# Nanobody design against a bacterial CoA-binding protein

Target sequence: MFANPNEDEIRHLLRTVKTVAVVGFSPQPDRPSHRVALALRLAGYRVIPVRPGLDEGLGEKAYASVRDLPEVPDVVDVFRAPDAVDAIVDECIARGVTRLWLQDGVINEAAAERARAAGLTVVMDRCMLRDQGLLA

Starting nanobody, numbered sequentially like the target: QVQLQESGGGLVQAGGSLRLSCVASGRISRLNIMVWFRQAPGKERKFVAAIIEGGTYYAESVKGRFTISRDNAKNTVHLQMNSLKPEDTAVYYCHSYTGDFKDDYWGKGTQVTVSS

Modelled complex:
């Protein structure tokens, strides 16, 4: 059974990462993947939007996939359906990503276990914005 | 609780300048997040600039040409737009988020048209 890192590990992750690739980024300002991405950027993270067919997000160049990123991000932050997570894990492993964050409701225990077995730090079913503490 | 009203839009020739204002009614704390978005015909709303305590942020396409600023005494946020291009033609929306990002407020927008 998958279990998240403890509070100290999550806190350490949030203090350590600088570049966040937001997979499932929406160009619609009212969507959670847009609101969280914007908030993370305002908190000082470099946010890279990832979405097929999108040229830009948050005024920055967007990329179609984790494989297409110009550099390895410090964390991949996922707003996709649970059944999309296995493919994203494959891309993270291939790209050398070491941290995977599955946002609220993105639950795929088998994929999370596989990523952890491959050496990634995995956080599942939590919100990076909420855990970072900007919501105060 | 918060109402936003934009003004300052209009028609301007390429290379010209406009200054947009967004007046908030209600309480705007120093921790409020104030954002300008714009929407060109047939396109999605896109981020332009944001101001928070301690920082300003700009879309790459407007850096060096646009300046966001805040007058807390008047509960007003400004967007100074210089060196305007036809690509800047859009309805500009003022937007604010509550600190917990649970609620947000939109203005009605102000039209900016840049002719070549």
């Amino acid at each position: 059974m998958f279990a998240n890192p403890n509070e100290d590990e999550i806190r350490h992750l949030l203090r350590t990462v600088k570049t966040v690739a937001v997979v499932g980024f929406s160009p619609q300002p009212d969507r959670p993947s847009h609101r969280v991405a914007l908030a993370l950027r305002l908190a000082g993270y470099r946010v890279i939007p990832v979405r097929p067919g999108l040229d830009e997000g948050l005024g920055e160049k967007a990329y179609a996939s984790v494989r297409d990123l110009p550099e390895v991000p410090d964390v991949v932050d996922v707003f996709r359906a649970p059944d999309a997570v296995d493919a994203i894990v494959d891309e993270c492993i291939a790209r050398g990503v070491t941290r995977l964050w599955l946002q609220d409701g993105v639950i795929n225990e088998a994929a999370a276990e596989r990523a952890r077995a491959a050496g990634l730090t995995v956080v599942m079913d939590r919100c990076m914005l909420r855990d970072q503490g900007l919501l105060a | 609780q918060v109402q936003l009203q934009e003004s300052g839009g209009g028609l301007v020739q390429a290379g010209g300048s406009l200054r947009l204002s967004c007046v908030a009614s209600g309480r705007i704390s120093r921790l409020n997040i104030m954002v300008w978005f714009r929407q060109a015909p047939g396109k999605e709303r896109k981020f332009v600039a944001a101001i928070i305590e301690g920082g300003t942020y700009y879309a790459e396409s407007v850096k060096g040409r646009f300046t966001i600023s805040r007058d807390n005494a008047k509960n007003t946020v400004h967007l100074q737009m210089n060196s305007l291009k036809p690509e800047d033609t859009a309805v500009y929306y003022c937007h604010s988020y509550t600190g917990d990002f649970k609620d947000d407020y939109w203005g009605k927008g102000t039209q900016v048209t840049v002719s070549s």

All structures and binding effects here are computer predictions, not measurements.

## Y97H and K102R

In the binder's CDR3, Tyr97 rests against target Arg35 and Leu38, while Lys102 grazes Arg35. The variant comes out far behind in the prediction, with no reliable pose. Histidine may cover this patch less well, though either mutation could be responsible.

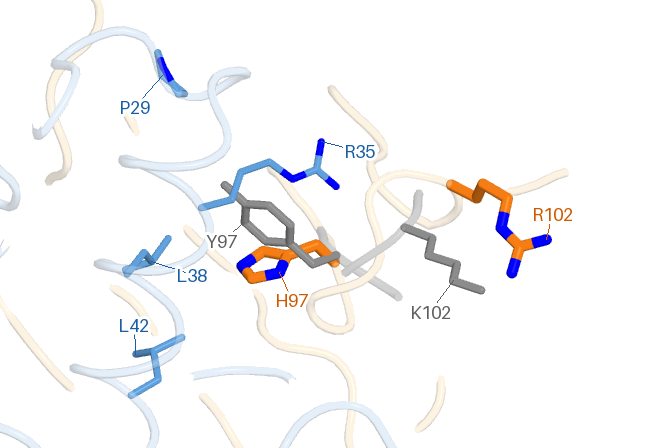
Y97H and K102R overlaid on the parent pose near target Arg35 and Leu38, with old side chains gray, new ones orange and target residues blue. The close-ups each come from a single predicted structure, whose polar contacts are dashed; a bond that most other predictions lack is treated as absent in the text.

## Y58F, Y97I and D100N

This step changes Tyr97, CDR2's Tyr58, whose backbone hydrogen-bonds to target Arg41, and Asp100, which skims target Leu135. The modelled interaction gets much weaker, and placement becomes uncertain. Phenylalanine could keep a backbone bond, making the loss of Tyr97's ring a likelier cause.

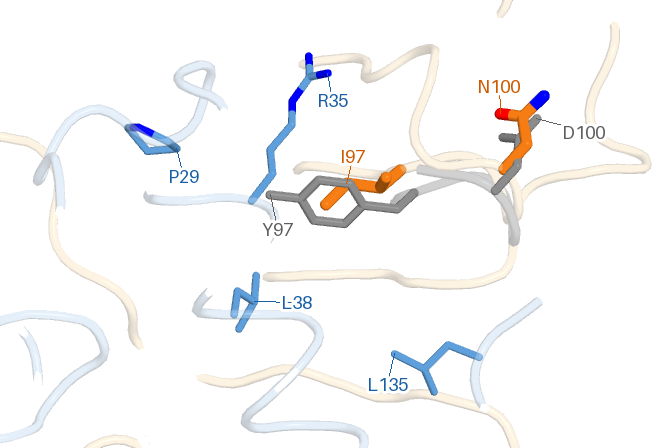
Y97I and D100N near target Arg35, Leu38 and Leu135.

## L31H and G99L

CDR1's Leu31 has no persistent target contact, and CDR3's Gly99 only brushes target Leu135 and Ala136. The predicted effect is positive, and this becomes the parent sequence. Leu99 packs against target Leu135, plausibly burying more hydrophobic surface, while His31 makes no lasting contact. Binder Ile33 and Ala50 gain contacts on the target's Leu38–Leu42 stretch; binder Glu44 leaves target Pro27, and Tyr57 leaves target Leu42.

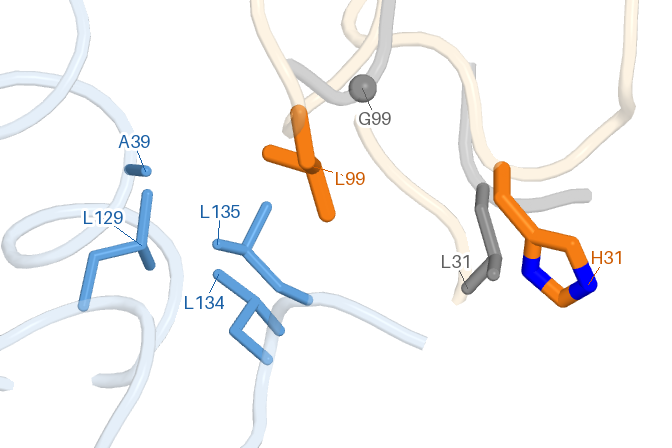
G99L and L31H near target Leu129 and Leu135, with the old binder overlaid on the new pose.

## I33E, I52P and Y57I

Binder Ile33 and Ile52 both contact target Leu42, and Ile33 also meets Ala39. Binder Tyr57 lies against target Arg41, Leu58 and Glu60, hydrogen-bonding to the latter two. The variant is a far poorer predicted binder, without a dependable pose. Charge on a hydrophobic patch, proline's backbone constraint and lost hydrogen bonds could each contribute.

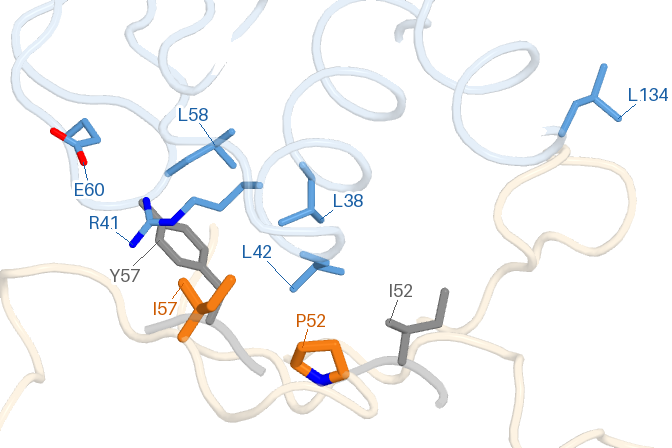
Y57I and I52P near target Arg41, Leu42, Leu58 and Glu60.

## T56H, L99F and F101L

Binder Thr56 grazes target Leu42, Leu99 sits on target Leu135, and Phe101 covers target Arg35 and Val36. By the model, binding becomes much less likely. Phe99 shifts to target Leu129, Leu101 keeps Arg35 but loses Val36, and His56 stays peripheral. The two chains' Glu60 residues also draw close, so repulsion may add to the poorer packing.

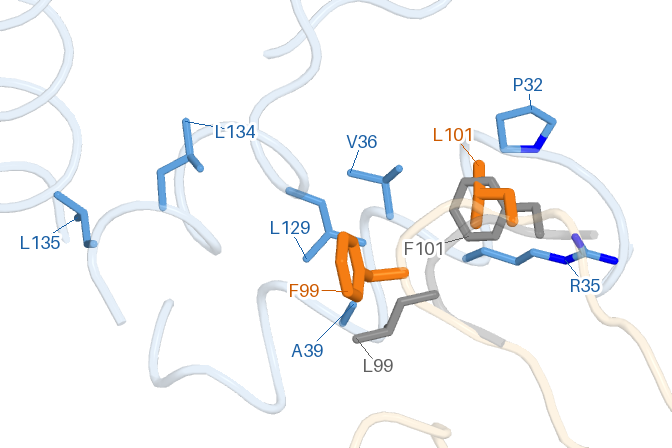
F101L and L99F near target Arg35, Val36, Leu129 and Leu135.

## A50Y, Y97I and L99N

Binder Ala50 nestles against target Leu38 and Leu42, Tyr97 packs on target Arg35 and Leu38 and bonds to Arg35's backbone, and Leu99 meets target Leu135. The predicted effect is strongly negative, with no trustworthy pose. Tyrosine may crowd position 50 while the other mutations remove useful packing.

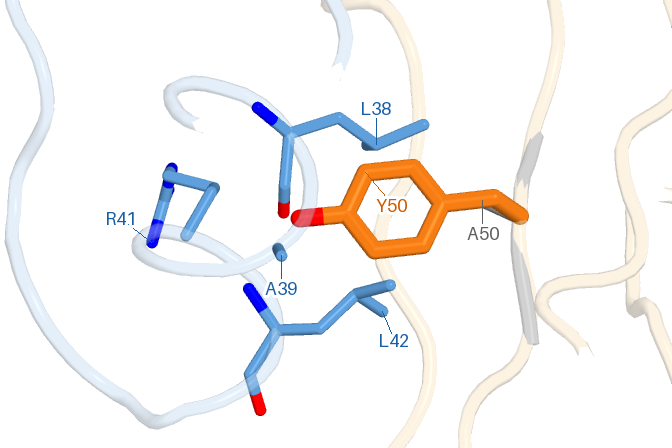
A50Y overlaid on the parent pose near target Leu38 and Leu42.

## T56G, A59Y and Y97E

Alongside Thr56 and Tyr97, this step changes CDR2's Ala59, which lies against target Gly59. The modelled interaction weakens sharply, and the binder's position is unresolved. Tyr59 may be too large beside that loop, and Glu97 gives up the ring.

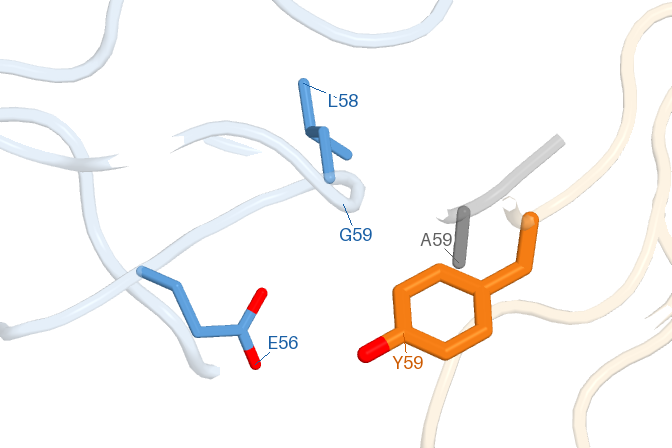
A59Y near target Glu56, Leu58 and Gly59.

## Y57H, F101G and D103K

Binder Tyr57 spans target Arg41, Leu58 and Glu60, Phe101 covers target Arg35 and Val36, and Asp103 has no regular contact. This variant comes out ahead in the prediction and becomes the parent sequence. His57 keeps the packing on target Arg41 and Glu60 and the bond to Leu58's backbone. Gly101 only grazes Arg35, and Lys103 stays free. The contacts do not explain the gain.

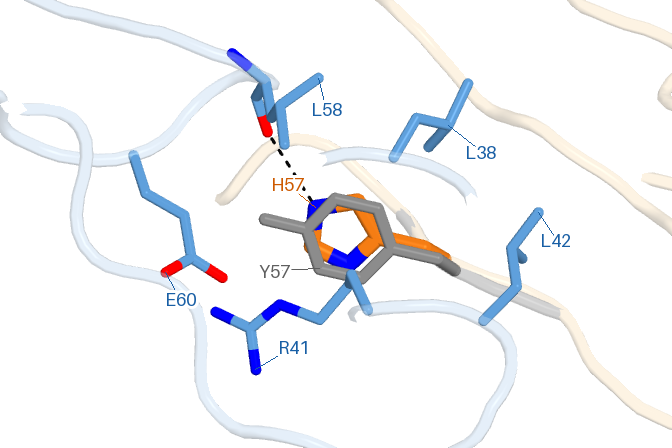
Y57H near target Arg41, Leu58 and Glu60.

## E53R and Y97F

CDR2's Glu53 makes no lasting contact, and Tyr97 now leans on target Arg35. The result is a poorer predicted binder. Phe97 reaches target Arg35 and Leu38, but binder Phe37 loses target His34. Arg53 makes no steady contact, so any harm from its charge reversal would be indirect.

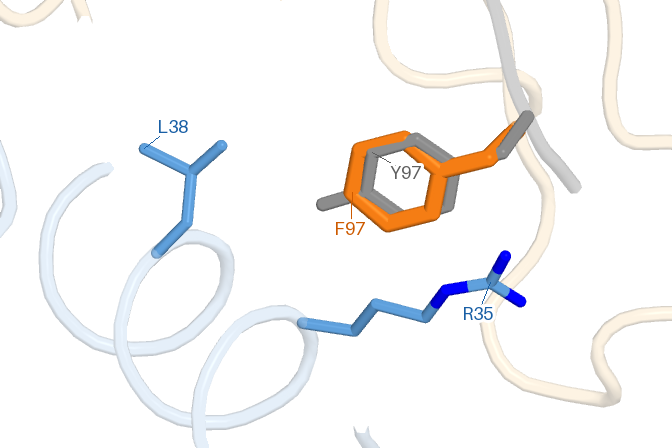
Y97F near target Arg35 and Leu38.

## A59T, Y97R and L99P

The original binder residues rest on target Gly59, Arg35 and Leu135, respectively. The variant falls far behind in the prediction and finds no convincing pose. Arg97 could repel target Arg35, and Pro99 could distort CDR3.

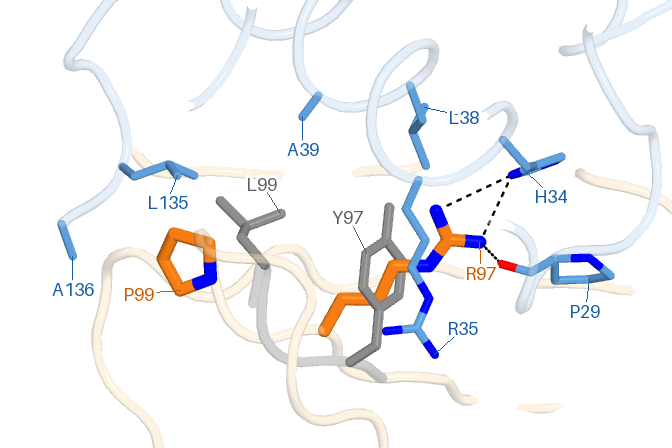
Y97R and L99P near target Arg35, Leu38 and Leu135.

## G55K and Y97F

CDR2's Gly55 brushes target Leu42, and Tyr97 contacts target Arg35. Predicted binding is about unchanged, so the parent sequence stays. Lys55 remains peripheral, Phe97 packs against target Arg35 and Leu38, and binder Ile52 gains target Leu135. The ring at 97 seems to matter more than its hydroxyl, pointing tentatively to E53R in the earlier pairing.

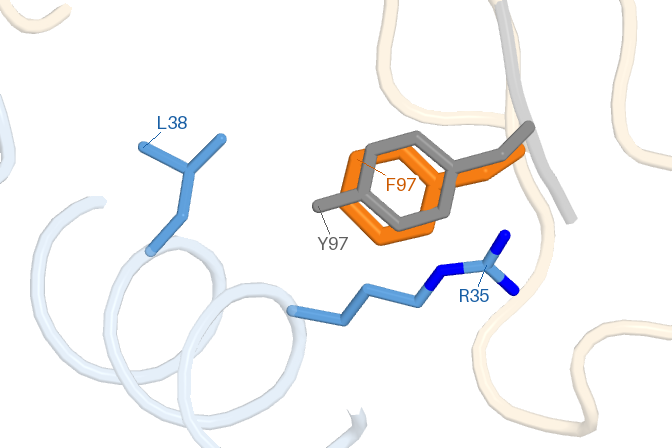
Y97F beside target Arg35 and Leu38.

## I52L and T98D

Binder Ile52 sits on target Leu42, while Thr98 skims target Arg35. The predicted effect is roughly neutral, and neither mutation is kept. Leu52 adds target Leu134, but Asp98 forms no salt bridge with Arg35. Gains elsewhere, including binder His31 on target Leu135, may be offset by binder Phe37 losing target His34.

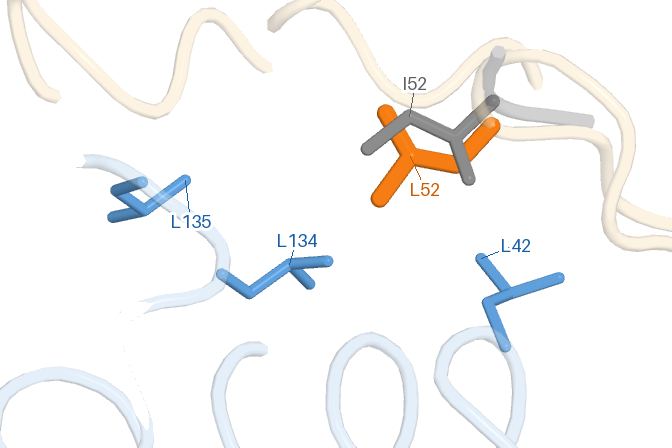
I52L near target Leu42, Leu134 and Leu135.

## A59Q and L99Q

Binder Ala59 contacts target Gly59, and Leu99 contacts target Leu135. The modelled interaction gets far weaker. Gln59 merely brushes target Glu56 and Gly59, and Gln99 grazes target Leu129 and Gly133. Long polar side chains appear to replace both snug contacts poorly.

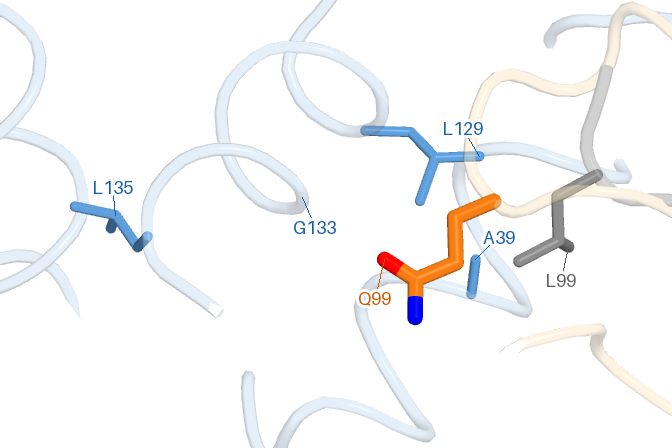
L99Q near target Leu129, Gly133 and Leu135.

## I52V, T98A and L99I

Binder Ile52 and Leu99 pack against target Leu42 and Leu135, respectively, with Thr98 at the edge of target Arg35. The variant comes out about level in the prediction and is not kept. Val52 adds target Leu135, Ile99 adds Leu129, and Ala98 stays marginal. Similar aliphatic side chains seem interchangeable here.

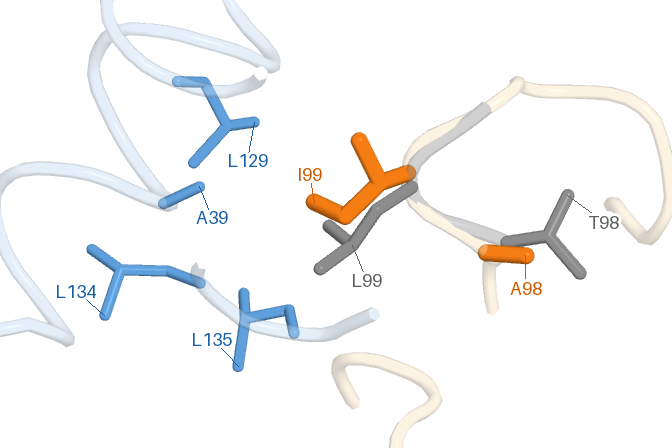
L99I and T98A near target Leu129 and Leu135.

## G55D and D104N

Binder Gly55 skims target Leu42, and CDR3's Asp104 forms a salt bridge with target Arg35. The modelled interaction hardly changes, and the parent sequence stands. Asp55 stays peripheral, Asn104 only grazes target Asp30 and Arg35, and binder Tyr97 bonds to Arg35's backbone. The bridge appears dispensable, perhaps because nearby Asp30 disfavors another acid.

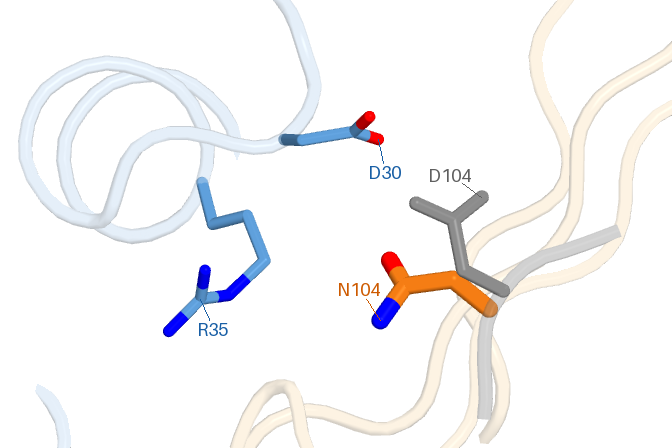
D104N near target Asp30 and Arg35.

## I33W and G55L

Binder Ile33 fits against target Ala39 and Leu42, and Gly55 lightly touches Leu42. By the model, this variant is far less likely to bind, and its pose is unreliable. Since position 55 has accepted lysine and aspartate, tryptophan's bulk is the likelier problem.

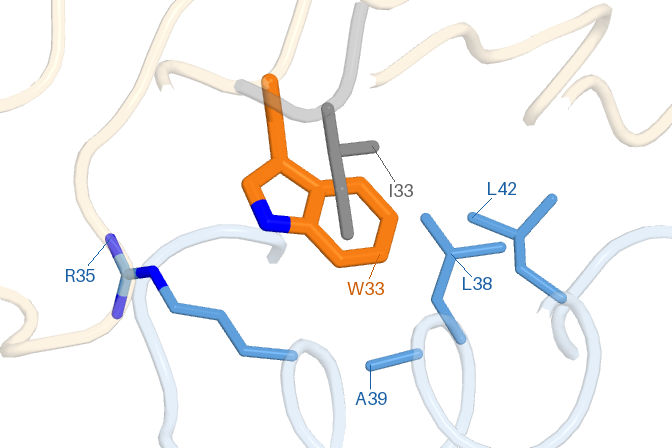
I33W near target Leu38, Ala39 and Leu42.

## I33F, A50L and Y97N

These binder positions line one target helix: Ile33 at Ala39 and Leu42, Ala50 at Leu38 and Leu42, and Tyr97 at Arg35. The predicted effect is heavily negative, leaving no credible pose. Two larger side chains may crowd the helix, while Asn97 lacks the ring.

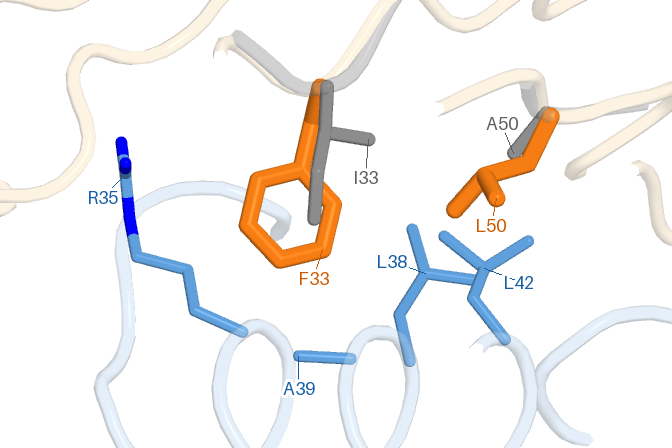
I33F and A50L overlaid on the parent pose near target Leu38, Ala39 and Leu42.

## I33V, G55K and H95Y

Binder Ile33 contacts target Ala39 and Leu42, Gly55 brushes Leu42, and CDR3's His95 grazes target Pro29 and Arg35. The variant is a better predicted binder, and all three mutations are kept. Val33 retains target Leu42, Tyr95 packs against Pro29, and Lys55 reaches Leu135. Binder Val35 gains target Leu38, Ile52 gains Leu135, and Tyr97 bonds to Arg35's backbone, although binder Asp104 loses its salt bridge. Closer packing may explain the gain, but no mutation is isolated.

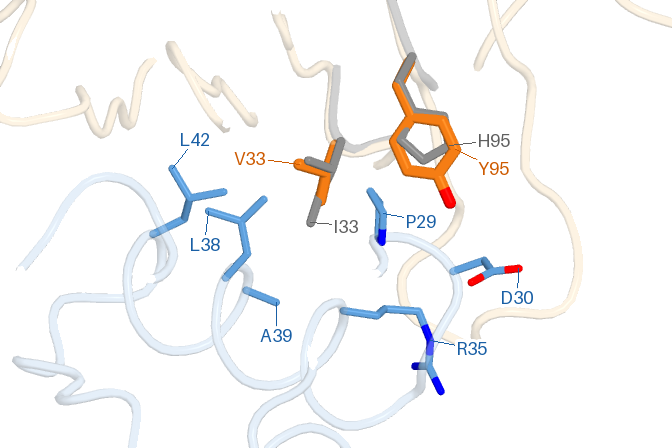
I33V and H95Y near target Pro29, Ala39 and Leu42.

## The resulting design

The best design carries L31H, I33V, G55K, Y57H, H95Y, G99L, F101G and D103K. It comes out far ahead of the start in the prediction, with a confidently modelled interface.

Final sequence: QVQLQESGGGLVQAGGSLRLSCVASGRISRHNVMVWFRQAPGKERKFVAAIIEGKTHYAESVKGRFTISRDNAKNTVHLQMNSLKPEDTAVYYCYSYTLDGKKDYWGKGTQVTVSS

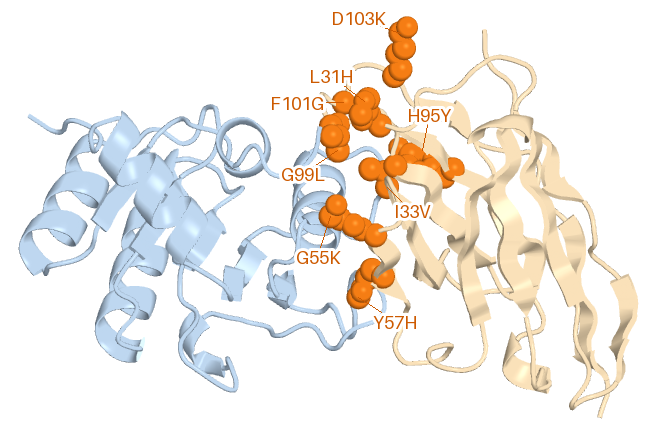
The final complex, with the target pale blue, the binder pale orange and side chains changed from the start as orange spheres.

## What the predictions favor

The predictions favor compact hydrophobic side chains against target Leu38 and Leu42: binder Val33, Val35, Ala50 and an aliphatic residue at 52. Target Arg35 and Leu38 suit tyrosine or phenylalanine at binder position 97, and target Leu135 suits leucine or isoleucine at 99. Binder Phe37, Tyr95 and Trp106 surround target Pro29, while Phe47 covers target Leu38 and Leu58. Along the target's Leu58–Glu60 loop, binder His57 and Glu60 hydrogen-bond to the backbone, with small Ala59 between them.

The model argues against bulk at binder positions 33, 50 and 59, charge at 33, anything but tyrosine or phenylalanine among the residues tried at 97, and polar residues, proline or phenylalanine at 99. These warnings are inferences, because every step combines mutations.